Student: The target is a bacterial DUF3024 domain-containing protein.

Target sequence: MPLSEFERERIEKLFGEYCRSKVPPHVRNQIRIEYKIRGSEVKLFECRPRYDDPSIWTEMPVARFKKDEKKNTWFLYCADRNSKWHLFESNAENKDIEKLLTEVERDTTGIFWG

Starting minibinder: NKVFRELEKLFEEHQDIRKEIFVSEHLGDKEEYEKAIEEFEEWREKLKEIVEKNLEELEEFLRRLEQYEPYERYRRFIRLARRVRQ

Structure prediction before any mutation:
């Protein structure tokens, strides 16, 4: 169940702006925030060049937003130290993915950005 | 620089331990939570040992983090590293 064209365009604008604004221009050769859309999910990654080979960028998972087509709602997940996804706290769902992204930016628990 | 590599590893370990504490706490897994707390204490001892022997390299590492790392978790690590010097 892929996202509609309208949903995808909205998400690309929303996450594109978020990822760009998260990292000041002067450090973009050291850290980048990237998003990936696949099917009905969006993932955020923190990317850094490898110390031993800076042409290779590592990806550390930060957040996963998955749409439940039956409920027509989005669920927010955080990553553990082994990069496995866990539902972020109780009732981490919302019809509007932007409100979940706001939760990630607020990061009151420190699980997304520390 | 060998010291910088060790400090980077300690920084990454800190993030892993914080994630373990968060997840184990929210799952109500007391055993895993207690293991994560013990891991944190061992981590603090490793940090203290490196910091005490490498004050100038530590300050240069922290200065670079402050300049290039915009996230609160890096500021948190900086505060911890400076505190263990005391």
């Amino acid at each position: 169940m892929p996202l509609s064209e309208f949903e995808r365009e909205r998400i690309e604008k929303l996450f594109g702006e978020y990822c760009r604004s998260k990292v000041p221009p002067h450090v973009r050769n050291q850290i980048r925030i990237e998003y990936k859309i696949r099917g009905s999910e969006v993932k955020l990654f923190e990317c850094r060049p490898r110390y031993d080979d800076p042409s290779i960028w590592t990806e550390m998972p930060v957040a996963r937003f998955k749409k439940d087509e039956k409920k027509n709602t989005w669920f927010l997940y955080c990553a553990d130290r082994n990069s496995k996804w866990h539902l972020f706290e109780s009732n981490a769902e919302n019809k509007d993915i932007e409100k979940l992204l706001t939760e990630v930016e607020r990061d009151t628990t420190g699980i997304f950005w520390g | 620089n060998k010291v910088f590599r060790e400090l980077e590893k300690l920084f990454e370990e800190h993030q892993d331990i914080r994630k373990e504490i968060f997840v184990s706490e929210h799952l109500g897994d007391k055993e895993e939570y207690e293991k994560a707390i013990e891991e944190f204490e061992e981590w603090r001892e490793k940090l203290k040992e490196i910091v005490e022997k490498n004050l100038e390299e530590l300050e240069e590492f922290l200065r670079r983090l402050e300049q290039y790392e915009p996230y609160e978790r890096y500021r948190r690590f900086i505060r911890l590293a400076r505190r263990v010097r005391q």

Tutor: Structures and outcomes alike are computed, not measured, with each substitution's effect inferred from how a structure predictor scores the interface.

Student: What does F22→M + Y74→I do to the binder?

Tutor: It is expected to hurt, so the starting sequence remains the working design. Binder F22, in helix 1, nestles against target C78, F88, T109 and I111, while binder Y74, in helix 4, hydrogen-bonds to target R48. The variant cannot be placed reliably on the target. Losing either aromatic ring could be responsible.

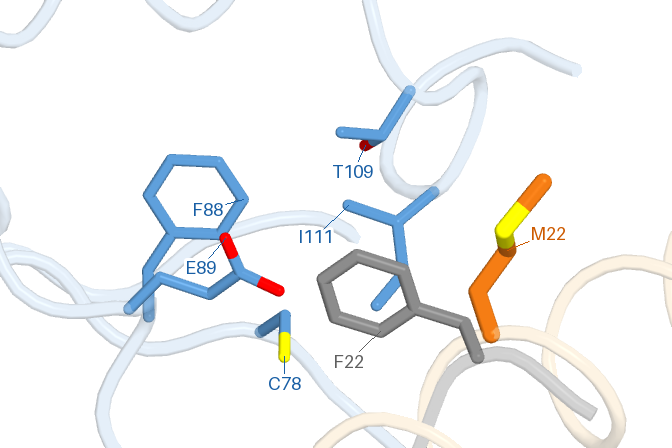
Binder F22→M is shown near target C78, F88 and I111, with the old side chain gray, the new one orange and target residues blue. Here and below, any dashes link polar atoms that lie close in one sampled model; the text goes by what most predictions agree on, which may be fewer bonds.

Student: How about Y71→D + R76→T?

Tutor: Predicted binding is much weaker. Both positions lie in helix 4, where binder Y71 rests against target K22, I31 and I33, and binder R76 only grazes target G114. The new contacts are uncertain, but a short, negatively charged aspartate may be a poor neighbour for those isoleucines.

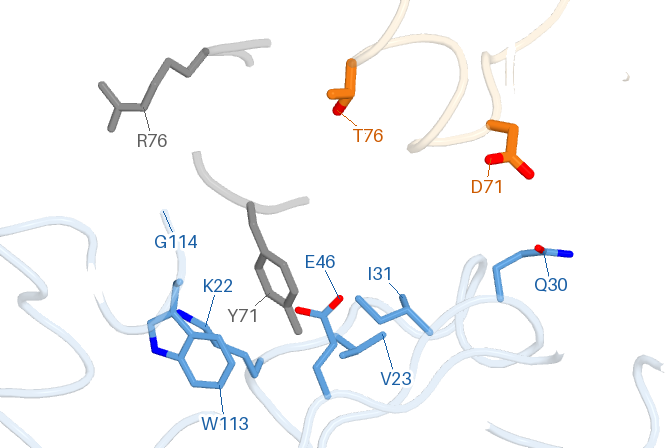
Binder Y71→D + R76→T is overlaid on the earlier pose, with target K22, I31 and G114.

Student: And R18→Q + Y71→D?

Tutor: That is far inferior by the score, with no dependable binding arrangement. In the working design, R18 in helix 1 hydrogen-bonds to the backbone of target G110, which a shorter glutamine might not reach. Two large setbacks share Y71→D, making the aspartate suspect, although neither trial isolates it.

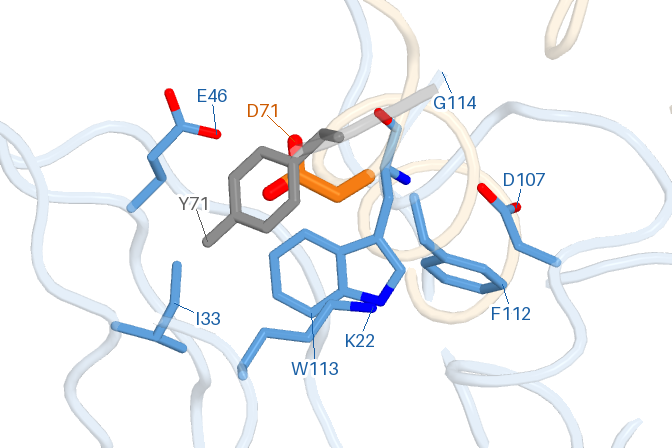
Binder Y71→D is overlaid on the earlier pose, with target K22, I33 and E46.

Student: What comes of Q15→R + E39→H?

Tutor: Predicted binding is weaker. Binder Q15, in helix 1, has no consistent partner, whereas binder E39, in helix 2, forms a salt bridge with target R81. Histidine lacks the negative charge for that pairing. The added arginine could also matter, since the variant's placement is unresolved.

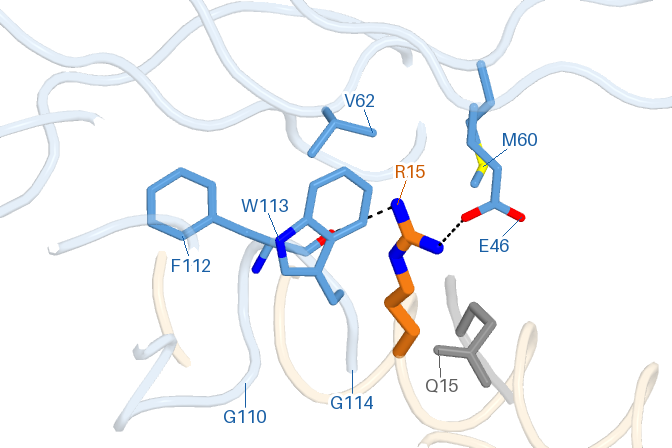
Binder Q15→R appears with target E46, M60 and W113.

Student: What about R5→L + Y68→N?

Tutor: The pair is expected to hurt. Binder R5, in helix 1, lies against target Y51, and binder Y68, in a loop, meets target V27. Both replacements are shorter and might give up that packing, though the model offers no trustworthy view of them.

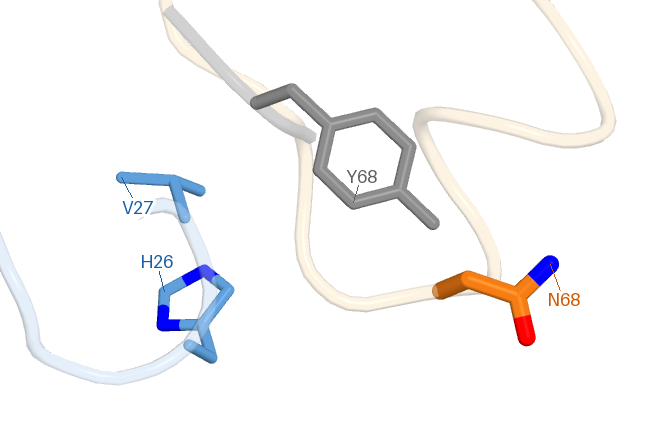
Binder Y68→N is overlaid on the earlier pose beside target H26 and V27.

Student: How does Y68→L + Y74→K fare?

Tutor: It is inferior by the score. The binder loses one ring that meets target V27 and another that hydrogen-bonds to target R48. Lysine could also bring a positive charge near that arginine, but with the new geometry uncertain, repulsion is only an inference.

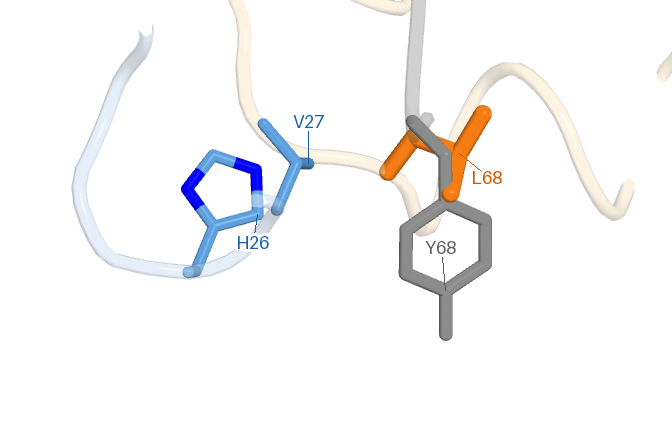
Binder Y68→L is overlaid on the earlier pose beside target H26 and V27.

Student: And E69→M + R73→L?

Tutor: Predicted binding is weaker, and the working design is still the original. Binder E69, in the loop, has no lasting contact. Binder R73, in helix 4, forms a salt bridge with target E46 and touches target W113 and G114, though it sits near the like charge of target R48. The variant has no reliable placement, but leucine cannot make that salt bridge, which is a plausible cost.

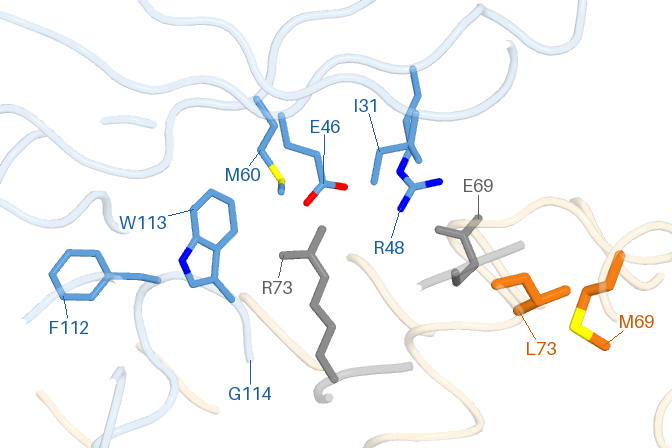
Binder E69→M + R73→L is overlaid on the earlier pose, with target E46, R48 and W113.

Student: What happens with H26→Q + E69→F?

Tutor: This is expected to help, and both substitutions enter the working design. In helix 1, binder H26 leans on target E89, whereas the glutamine hydrogen-bonds to the backbone of target L87. Binder F69 gives an idle loop position a nonpolar ring against target V23 and P24. Elsewhere, binder R76 gains a hydrogen bond to the backbone of target G114, and the backbone of binder Q67 loses one to target H26. Either substitution, or both, could supply the gain.

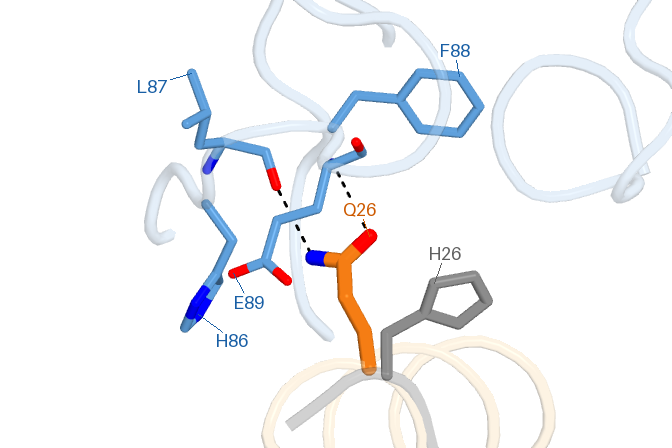
Binder H26→Q appears with target H86, L87, F88 and E89.

Student: What does N1→I + K19→L do?

Tutor: Predicted binding becomes much weaker. Binder N1, at the chain's tip, merely brushes target Y51, but binder K19, in helix 1, lies against target D80, R81 and I111. Lysine may suit this spot by offering a hydrocarbon stem to the isoleucine and a positive end near the aspartate. Leucine offers only hydrocarbon, and its position is unresolved.

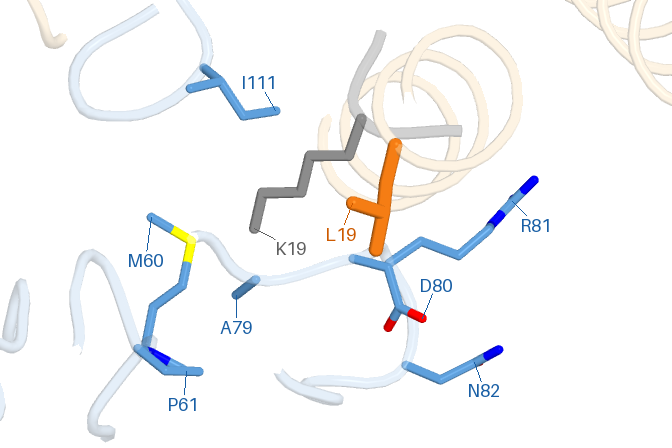
Binder K19→L is overlaid on the earlier pose, with target D80, R81 and I111.

Student: How about Q26→Y + F69→D?

Tutor: It is far inferior by the score, and the model settles on no convincing arrangement. The binder gives up the glutamine that bonds to target L87 and the ring that covers target V23 and P24. Aspartate probably suits that nonpolar patch poorly, though the bulky tyrosine may contribute too.

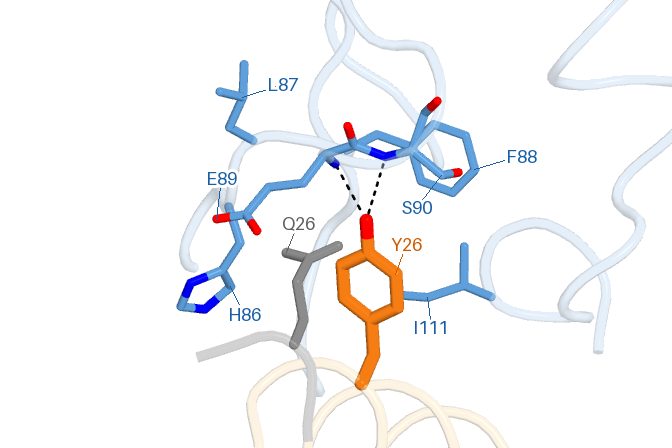
Binder Q26→Y appears with target L87, F88 and E89.

Student: And E8→Y + K19→M?

Tutor: These are expected to hurt a great deal. Binder E8, in helix 1, touches target Y51, and neither replacement can be located with confidence. Methionine is flexible like lysine but brings no charge to target D80. Both uncharged replacements of binder K19 accompany large losses, suggesting its charge matters, although each comes with a second substitution.

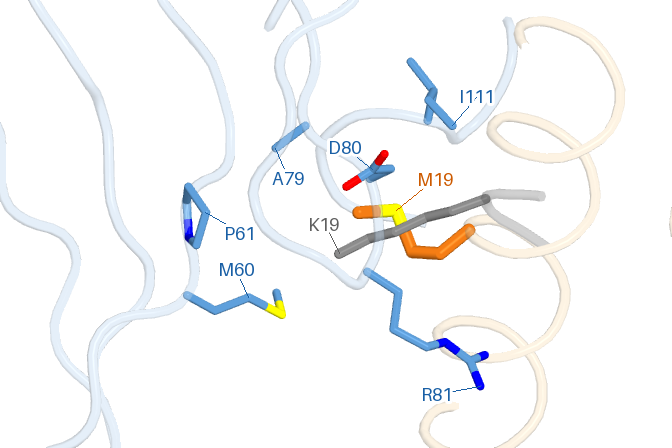
Binder K19→M appears with target D80, R81 and I111.

Student: What comes of Q15→F + D16→A?

Tutor: Predicted binding is much stronger, and the working design takes both. Where binder Q15 has no regular contact, phenylalanine reaches target M60, I111, W113 and G114, a largely nonpolar surface. Next door in helix 1, alanine touches target R81 just as the aspartate does. The gain comes despite binder R18 losing its hydrogen bond to target G110. Burying the new ring is the likeliest explanation, but the alanine's share cannot be separated.

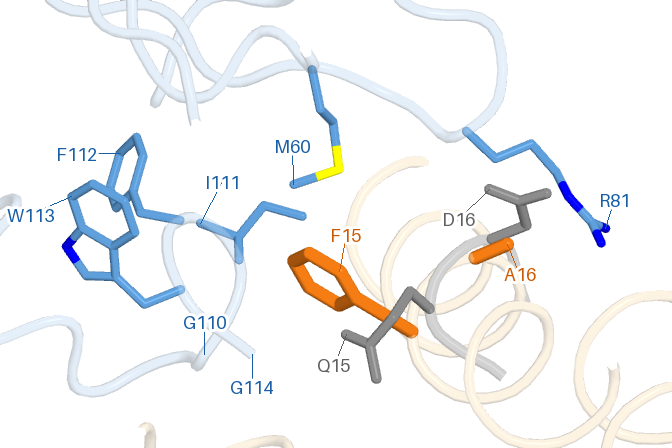
Binder Q15→F + D16→A appears with target M60, R81, I111 and W113.

Student: How does E72→D + R73→S fare?

Tutor: By the score, it is far inferior. Serine loses binder R73's salt bridge to target E46 and its hydrogen bond to the backbone of target W113. Binder E72, also in helix 4, only skims target G114, whereas the aspartate pairs with target R48. The binder shifts, and its R76 now pairs with target E46. These new salt bridges apparently do not make up for the original arrangement.

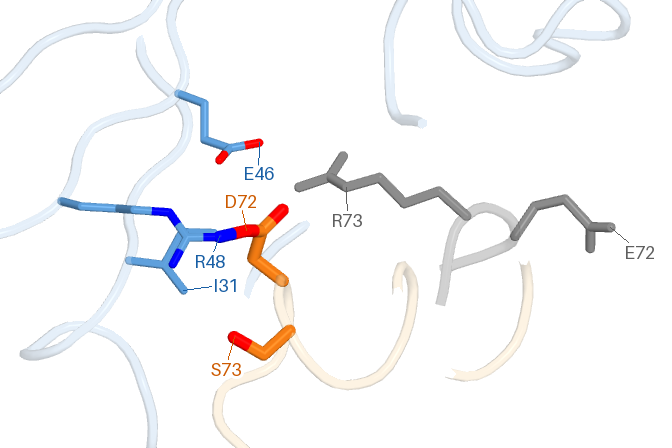
Binder E72→D + R73→S appears with target I31, E46 and R48, the old binder overlaid on the new pose.

Student: What about Q26→H + R73→Y?

Tutor: Predicted binding is much weaker. Histidine at binder position 26 still touches target E89 but lacks glutamine's hydrogen bonds to the backbone of target L87 and E89. Binder Y73 finds no stable partner, and the binder shifts again. Every trial replacing R73 has lost ground, which suggests an anchoring role, though here the lost glutamine could matter as well.

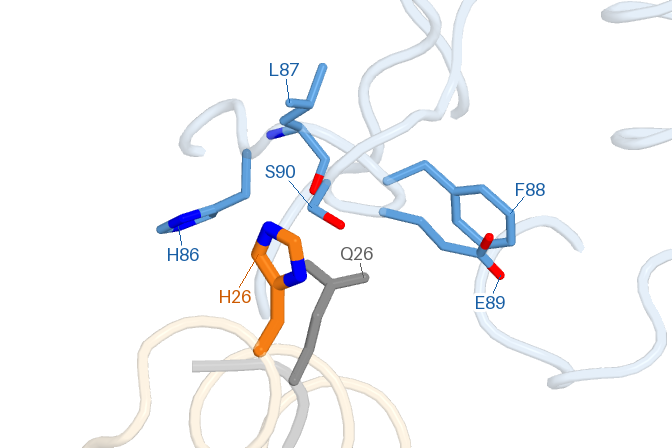
Binder Q26→H appears with target L87, F88 and E89.

Student: And Q67→E + Y71→R?

Tutor: This pair is superior by the score and joins the working design. Binder Q67, in the loop, hardly reaches target H26 and V27, while glutamate hydrogen-bonds to that histidine and, through its own backbone, to target Q30. Binder R71 has no consistent contact, giving up the tyrosine's hold on target K22 and I31. Meanwhile, binder Y68 gains a hydrogen bond to target R48, and binder F69 reaches target K22. A better-seated loop may explain the gain. The ring at binder position 71 is dispensable here, so the earlier Y71→D losses may reflect aspartate itself, its companion substitutions or the different loop.

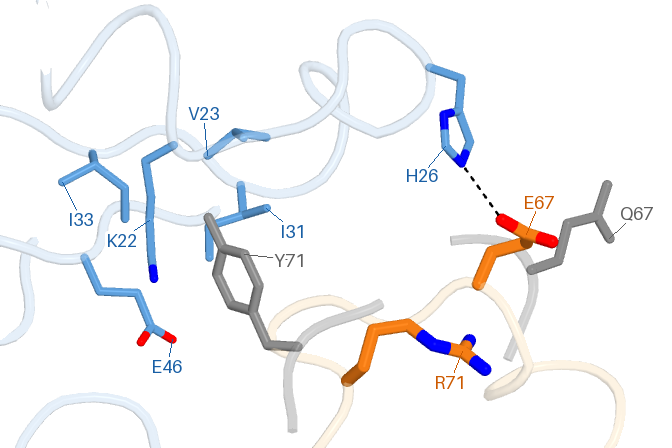
Binder Q67→E + Y71→R appears with target K22, H26 and I31.

Student: What does F11→L + E72→I do?

Tutor: It is expected to hurt. Neither residue at binder position 11, in helix 1, engages the target steadily. Isoleucine at binder position 72 trades a glancing touch on target G114 for packing against target V23 and I31. However, binder E67 loses its hydrogen bonds to target H26 and Q30, and binder Y68 loses its bond to target R48. The new packing may come at the loop's expense.

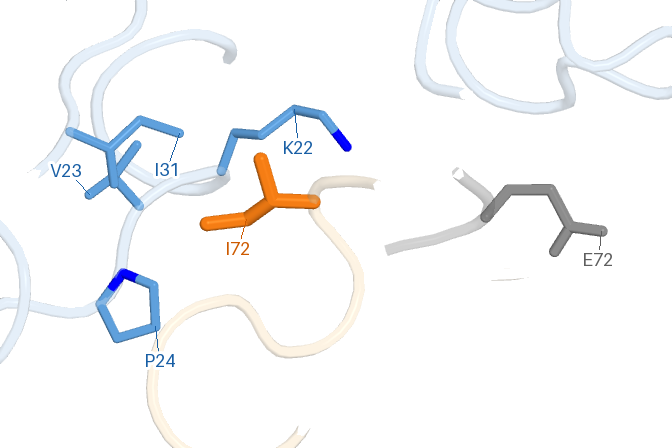
Binder E72→I appears with target V23 and I31, the old binder overlaid on the new pose.

Student: How about E20→Q + E72→I?

Tutor: Predicted binding is much weaker, so the working design stands. Binder position 20, in helix 1, still touches target R81 but no longer complements its charge. Binder I72 now lies against target K22, I31 and I33, the binder shifts, and the same loop hydrogen bonds disappear. That repetition points toward E72→I unsettling the loop, without proving it.

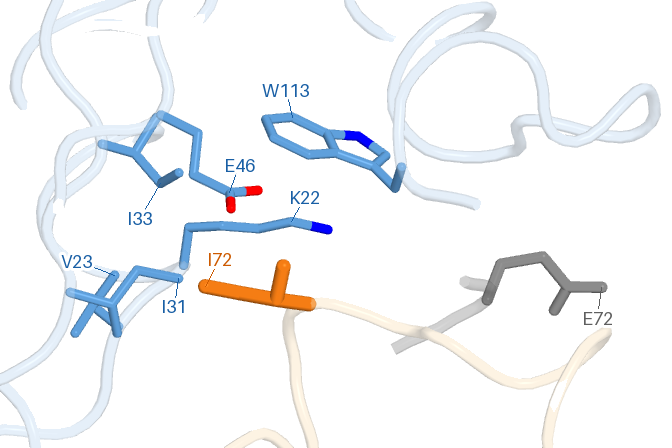
Binder E72→I appears with target K22, I31 and I33, the old binder overlaid on the new pose.

Student: Which design is best overall?

Tutor: The one carrying Q15→F + D16→A + H26→Q + Q67→E + E69→F + Y71→R. Its predicted binding is much stronger than the starting design's, and its interface is modelled with confidence.

Final sequence: NKVFRELEKLFEEHFAIRKEIFVSEQLGDKEEYEKAIEEFEEWREKLKEIVEKNLEELEEFLRRLEEYFPRERYRRFIRLARRVRQ

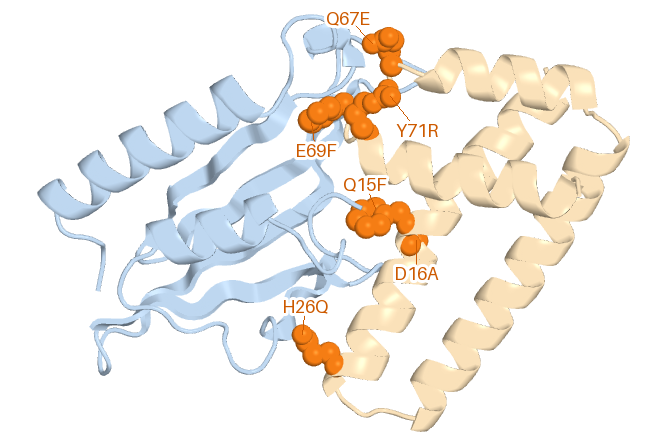
The whole final complex shows the target in pale blue and the binder in pale orange, with side chains that differ from the start as orange spheres.

Student: What does this target want from a binder?

Tutor: Along binder helix 1, the predictions favor nonpolar rings: F15 against target I111 and G114, and F22 against target C78, F88, T109 and I111. Around them they favor binder K19 beside target D80, and binder Q26 hydrogen-bonding to the backbone of target L87 and E89. Target R81 is met by the binder's small A16 and acidic E20 and E39.

In the binder's loop, they favor a hydrogen-bond acceptor at 67 for target H26, tyrosine at 68 for target R48, and phenylalanine at 69 for the nonpolar patch of target V23, P24, V27 and I31. In helix 4, they favor arginine at 73, which reaches both target E46 and the backbone of target W113.

They argue against uncharged residues at binder positions 19 and 73, aspartate at 69 or 71, and isoleucine at 72, where extra packing coincides with lost loop hydrogen bonds. Because the substitutions all come in pairs, each preference for a single position remains an inference.